Interviewer: How can a minibinder cover exposed hydrophobic side chains while satisfying the polar groups around them? That is the problem posed by this HigA2-like helix-turn-helix domain-containing protein, from a hydrothermal vent metagenome.

The target: MSESYNNVWDALEDDPSKRGNLKIRSELLVSISEEIKNTGETQSHIAEVLGIKQPRVSALVKGKISMFSVDYLLDVAYKLGLHVSMQINDEQAANG

The starting binder: EEEEEEEGGESEKERRRRRIRKKFRRAFRVLRKMMKKAKSPRDRFEVMFIFLQLKDLMPAALR

Predicted starting complex, target first:
Amino acid sequence: MSESYNNVWDALEDDPSKRGNLKIRSELLVSISEEIKNTGETQSHIAEVLGIKQPRVSALVKGKISMFSVDYLLDVAYKLGLHVSMQINDEQAANG
Amino acid sequence: EEEEEEEGGESEKERRRRRIRKKFRRAFRVLRKMMKKAKSPRDRFEVMFIFLQLKDLMPAALR
Repeated sequence: MSESYNNVWDALEDDPSKRGNLKIRSELLVSISEEIKNTGETQSHIAEVLGIKQPRVSALVKGKISMFSVDYLLDVAYKLGLHVSMQINDEQAANG
Repeated sequence: EEEEEEEGGESEKERRRRRIRKKFRRAFRVLRKMMKKAKSPRDRFEVMFIFLQLKDLMPAALR
């Protein structure tokens, strides 16, 4: 209650590198699933576009974050036509 | 006061389970706060989807 976290992954994971990895995968999955939803295409068609089996498309839209690496999700994102850019910041030294 | 009780303590397994449960409780609390602040359809979709991701990470023993 008094303890406040700005991010789900900060609350779940103590290891900074694992937190960062989870955050990136989460953001990619959200964007991928939203894109799939917005296309209105069947999961079967999406599977053809991605060159993967339909159960893996189902896992993507169900948020099975444990099943996917950053590399895998980036490949999926680009095959769906998403543009992915990355910003790497140092919170304290960004000004200096 | 002198709690040098070497016996009667929690098992390592139970301590780990309780710590994991605490982490997920904190994570879901953050998610609830995000849901209250979600205004756009995209933000609401994101919140719902992060909920699914948390469920995927939750050990079956905690359900």

Designer: Every structure and binding effect here is computed, not measured. Each candidate is compared with the baseline, the best design so far.

Interviewer: Does Met34→Leu/Ile50→Gln/Gln53→Met raise, lower or preserve binding?

Designer: It raises predicted binding and becomes the baseline. Met53 gives up glutamine's hydrogen bonds to target Ser26 but keeps its packing partners and adds Leu29, while Gln50 only grazes target Val8. Methionine may suit this largely hydrophobic hollow, though no swap is isolated.

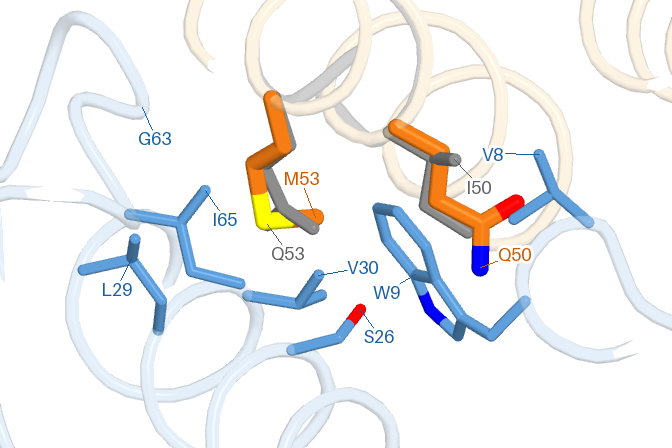
Gln53→Met/Ile50→Gln near target Trp9, Ser26 and Leu29, with old side chains gray, new ones orange and target residues blue. Here and below, any dashes link polar atoms that lie close in one sampled model; a bond that most other predictions lack is treated as absent in the text.

Interviewer: Up, down or flat after Arg26→Glu/Val30→Gly/Leu31→Met?

Designer: Sharply down, by prediction. Glu26 loses arginine's contact with target Tyr5 and its hydrogen bond to the Ala11 backbone. Gly30 also leaves Tyr5 and may destabilize the binder's first helix. Met31 still meets target Val8.

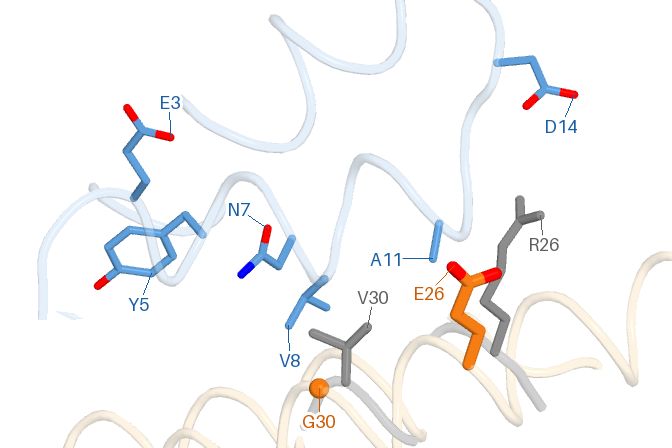
Arg26→Glu/Val30→Gly near target Tyr5 and Ala11.

Interviewer: How would binding shift with Phe24→Asp/Phe45→Trp/Gln50→Met/Met53→Ile?

Designer: It is expected to weaken greatly. Ile53 misses target Leu29, and Asp24 brings a charge beside the target's hydrophobic Leu12. Trp45 and Met50 gain contacts, apparently without compensating.

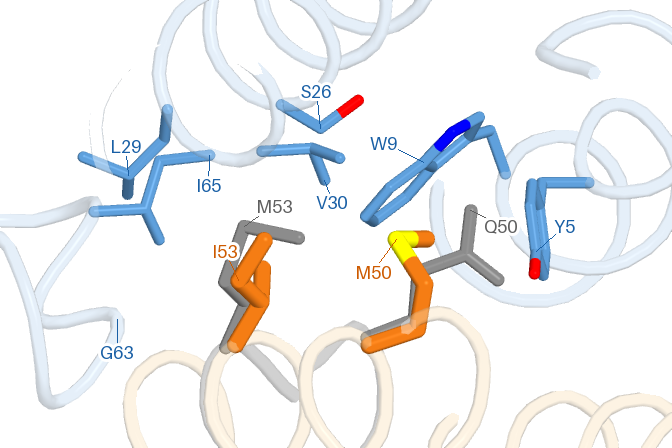
Met53→Ile/Gln50→Met near target Tyr5, Trp9 and Leu29.

Interviewer: Does Leu31→Met/Met53→Leu/Leu54→Tyr raise binding or lower it?

Designer: It lowers predicted binding severely. The old residues cover target Val8, Trp9 and Leu12, but this candidate cannot be placed reliably, so contacts offer no explanation.

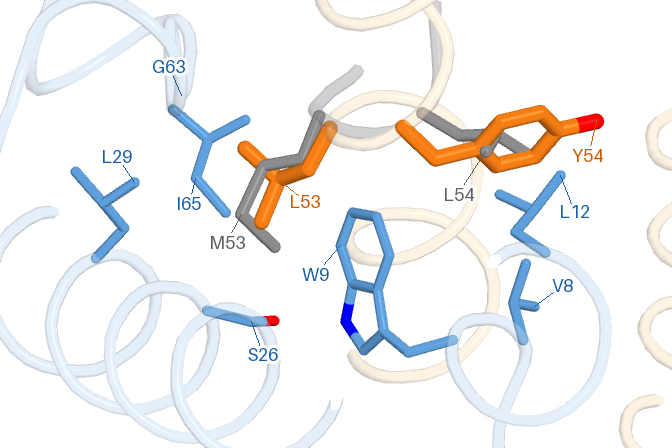
Met53→Leu/Leu54→Tyr near target Val8, Trp9 and Leu12.

Interviewer: Up, down or flat with Glu1→Ser/Leu31→Ala/Phe49→Leu/Leu54→Val?

Designer: Up, as computed, making this the baseline. Val54 keeps target Val8 and trades Leu12 for Trp9. Leu49 retains only target Val30 and Gly63, Ala31 recedes from Val8, and Ser1 makes no lasting contact. Smaller side chains may let the helices settle, but the reduced contact doesn't itself explain the gain.

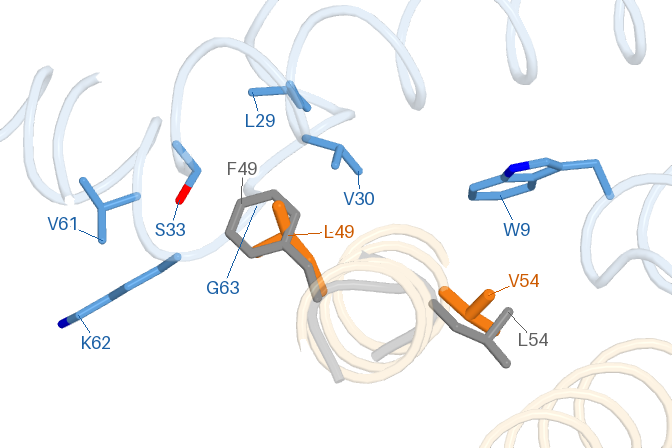
Phe49→Leu/Leu54→Val near target Trp9, Val30 and Gly63.

Interviewer: What would Lys23→Ile/Ala27→Met/Val30→Met do?

Designer: Modelled binding weakens greatly. Ile23 cannot form lysine's salt bridge with target Asp14, and Met30 keeps target Tyr5 but loses Asn7 and Val8. Met27 gains no new partner. The first helix probably loses grip.

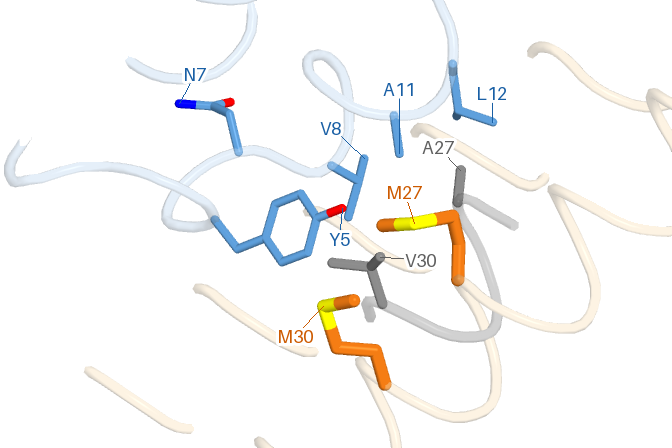
Val30→Met/Ala27→Met near target Tyr5, Val8 and Leu12.

Interviewer: Is binding raised, lowered or preserved by Arg42→Ser/Gln50→Tyr/Leu57→Ile?

Designer: Lowered, in the prediction. Ser42 forfeits the salt bridge to target Glu34, and Ile57 keeps target Trp9 but loses Ile65 and Ser66. Those losses seem to outweigh Tyr50's broader packing and hydrogen bond to target Ser26.

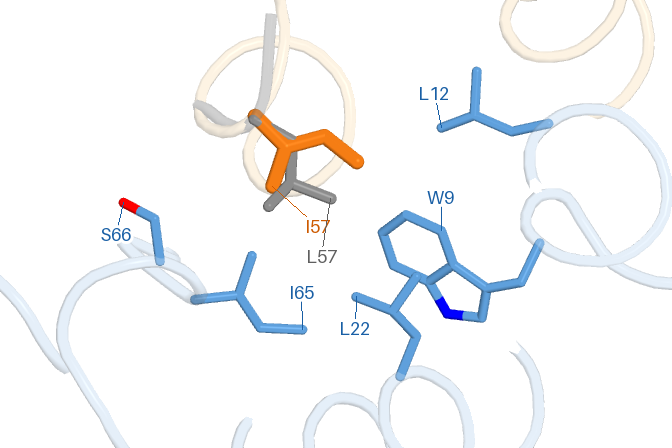
Leu57→Ile near target Trp9, Ile65 and Ser66.

Interviewer: Lys23→Ala/Glu46→Phe/Val54→Trp: up, down or flat?

Designer: Far down, as modelled. Trp54 adds target Tyr5 and Leu12, but the bridge to Asp14 disappears, as does binder Arg26's hydrogen bond to Ala11. The large ring may crowd the first helix.

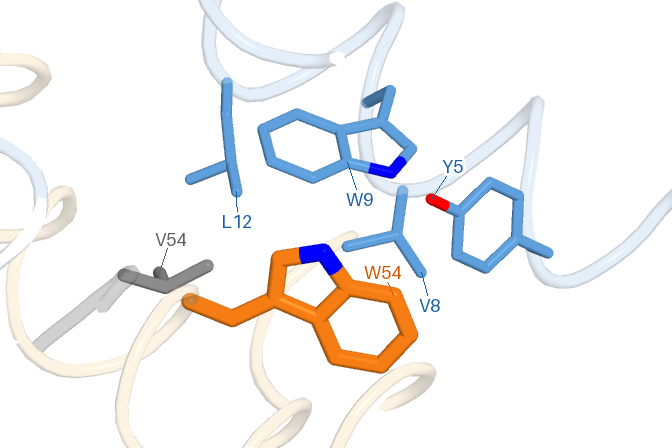
Val54→Trp near target Tyr5, Val8, Trp9 and Leu12.

Interviewer: How would binding respond to Arg26→Tyr/Ala27→Met/Arg42→Tyr/Leu49→Phe?

Designer: It is predicted to weaken drastically. The swaps remove the arginines that pair with target Glu3 and Glu34, a plausible cost, but there is no dependable arrangement from which to read new contacts.

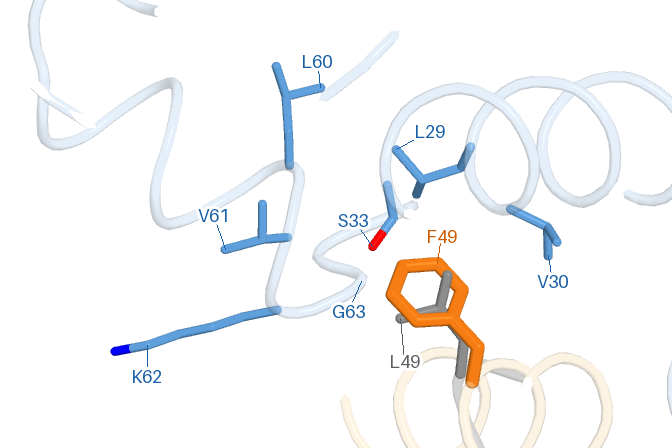
Leu49→Phe near target Val30, Val61 and Gly63.

Interviewer: Does Val30→Ile/Met53→Tyr/Val54→Met raise, lower or preserve binding?

Designer: It lowers computed binding steeply. Tyr53 leaves target Ser26, Leu29 and Gly63 for Leu12, Leu22 and a hydrogen bond to Glu13, suggesting that the ring doesn't fit methionine's hollow. Binder Ile30 also loses target Val8, and Met54 loses target Trp9.

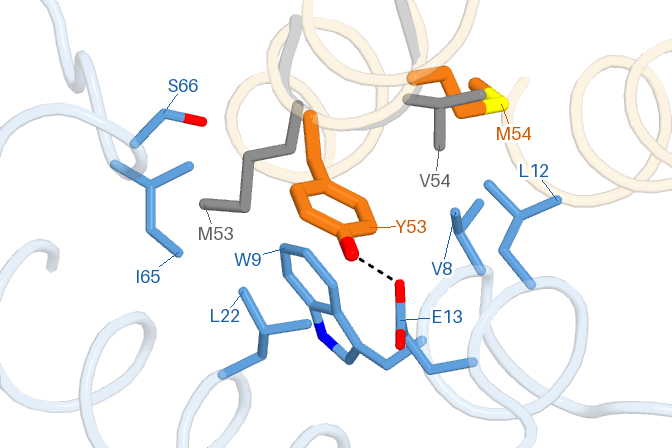
Met53→Tyr/Val54→Met near target Trp9 and Glu13, with the old binder laid onto the new pose.

Interviewer: Up, down or flat after Phe24→Ala/Val54→Ile/Pro59→Ala/Ala60→Val?

Designer: Roughly flat, by prediction, so the baseline stays. Ala24 hardly reaches target Leu12, Ile54 keeps target Val8 but loses Trp9, and binder positions 59 and 60 remain peripheral. Phe24's ring may be dispensable, unless the other swaps mask its loss.

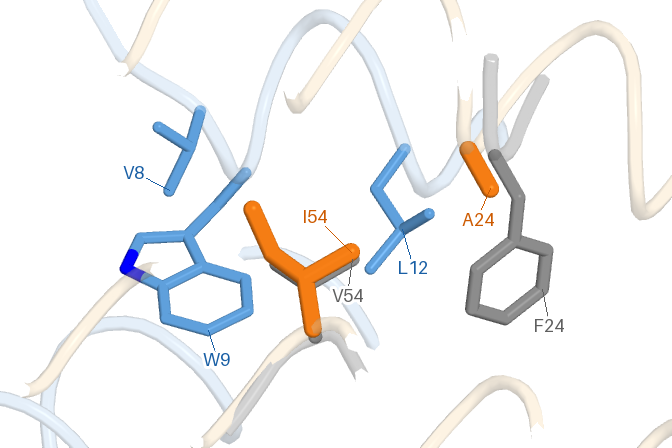
Val54→Ile/Phe24→Ala near target Val8, Trp9 and Leu12.

Interviewer: How would binding shift with Leu49→Phe/Gln50→His/Leu52→Ile?

Designer: It is expected to be much weaker. Phe49 adds target Leu29, Ser33 and Val61, His50 gains a hydrogen bond to target Ser26, and Ile52 stays marginal. These contacts don't account for the drop.

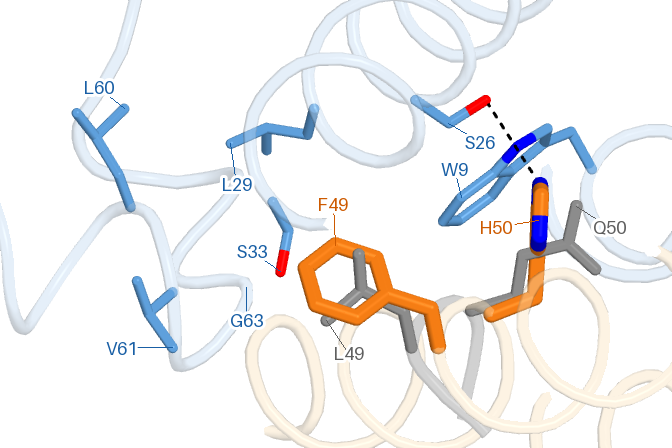
Leu49→Phe/Gln50→His near target Ser26, Leu29 and Val61.

Interviewer: Does Val30→Thr/Leu34→Met/Val54→Ile/Asp56→Trp raise or lower binding?

Designer: It lowers predicted binding greatly. Binder Thr30 and Ile54 keep their partners, and Met34 reaches target Asn7. Trp56 retains a hydrogen bond to target Ser66 but loses those to the Ile65 and Ser66 backbone, which a compact carboxylate probably serves better.

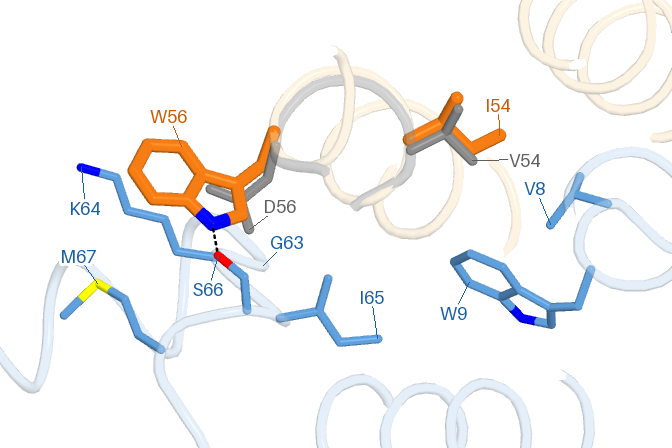
Asp56→Trp/Val54→Ile near target Trp9, Ile65 and Ser66.

Interviewer: Up, down or flat for Leu34→Met/Arg42→Lys/Leu49→Arg/Leu57→Met?

Designer: Steeply down, as computed. Lys42 preserves the bridge to target Glu34, Arg49 bonds to target Val61's backbone, and Met57 trades target Ser66 for Leu22. However, binder Arg26 and Asp56 lose their hydrogen bonds to the target backbone, so the cost may be indirect.

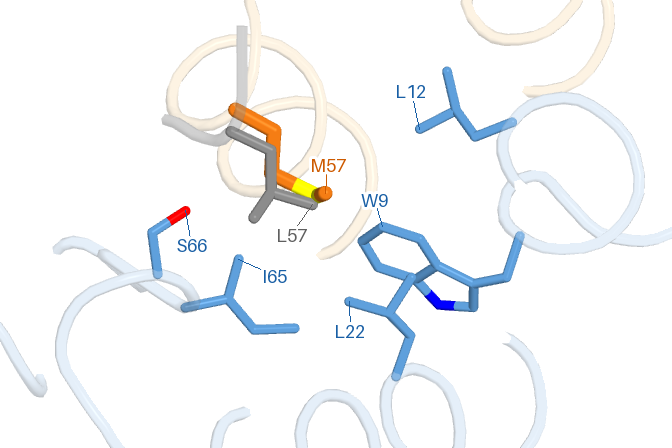
Leu57→Met near target Trp9, Leu22 and Ser66.

Interviewer: What shift would follow Phe24→Asn/Leu34→Trp/Gln50→Arg?

Designer: A large predicted weakening. Arg50 leaves target Val8 and pairs with Glu27, while Asn24 only brushes target Leu12. Trp34 and Arg50 both meet target Tyr5, which binder Arg26 and Val30 lose, so the newcomers may displace useful contacts.

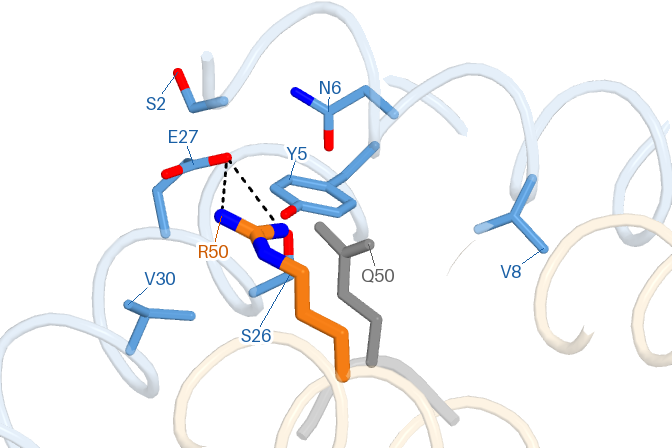
Gln50→Arg near target Tyr5, Glu27 and Val30.

Interviewer: Is binding raised, lowered or preserved by Phe45→Asn/Leu52→Met/Leu57→Lys?

Designer: Greatly lowered, as modelled. Asn45 abandons the ring's packing against target Val30, Ser33 and Glu34. Lys57 puts a charge near the target's hydrophobic Trp9, Leu22 and Ile65. Both probably cost more than Met52 gains at target Lys62.

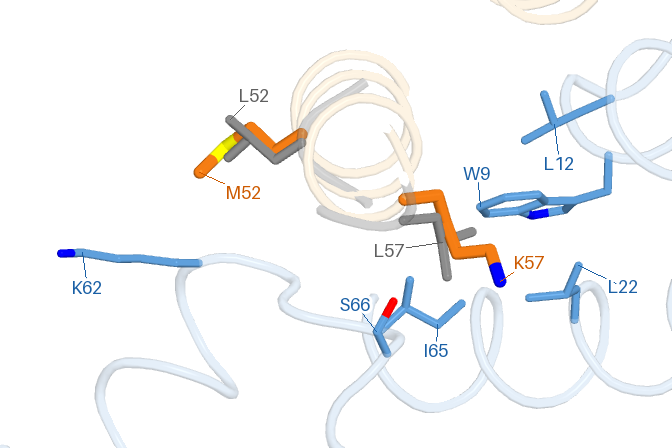
Leu57→Lys/Leu52→Met near target Trp9, Lys62 and Ile65.

Interviewer: Up, down or flat after Phe24→Tyr/Arg26→Trp/Asp56→Leu/Leu57→Val?

Designer: Far down, by prediction. Trp26 loses the polar links to target Glu3 and Ala11, and Leu56 those to target Ile65 and Ser66. Shorter Val57 scarcely reaches its partners, though Tyr24 keeps target Leu12. Both helices appear to lose anchors.

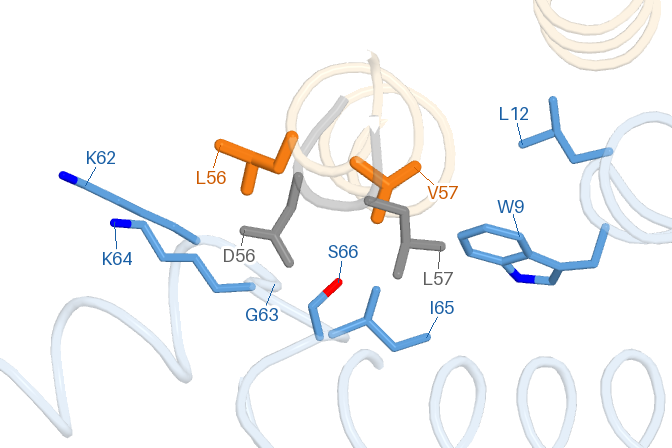
Asp56→Leu/Leu57→Val near target Trp9, Ile65 and Ser66.

Interviewer: Which design comes out best?

Designer: The one carrying Met34→Leu/Ile50→Gln/Gln53→Met and Glu1→Ser/Leu31→Ala/Phe49→Leu/Leu54→Val. It is predicted to bind better than the start, with a confidently modelled interface.

Its sequence: SEEEEEEGGESEKERRRRRIRKKFRRAFRVARKLMKKAKSPRDRFEVMLQFLMVKDLMPAALR

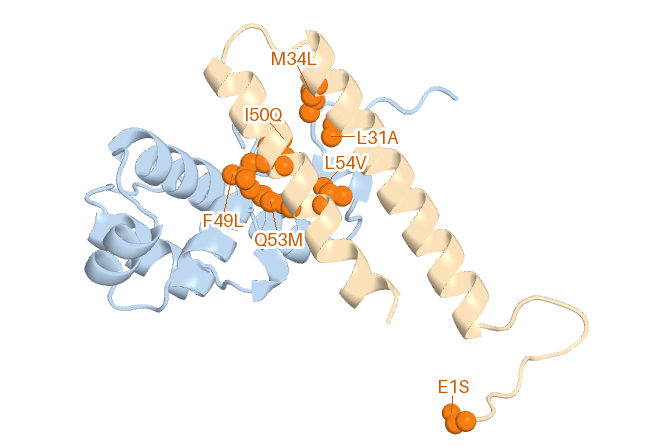
The final complex, with the target pale blue, the binder pale orange and side chains that differ from the start as orange spheres.

Interviewer: What does this target want from a binder?

Designer: The predictions favor a moderately sized hydrophobic center: flexible Met53 reaching target Leu29, small Val54 against target Val8 and Trp9, and Leu57 spanning target Trp9 and Ile65. Binder Phe45 and Leu49 cover the target's Val30, while the binder's own Val30 rests on target Tyr5 and Val8.

Around that center they favor positive side chains at binder positions 23, 26 and 42, facing target Asp14, Glu3 and Glu34 respectively, and Asp56 holding the target backbone.

They disfavor removing those polar anchors or putting aromatic rings at binder positions 50, 53 and 54, even when new contacts appear. Because the swaps come in groups, each preference remains an inference.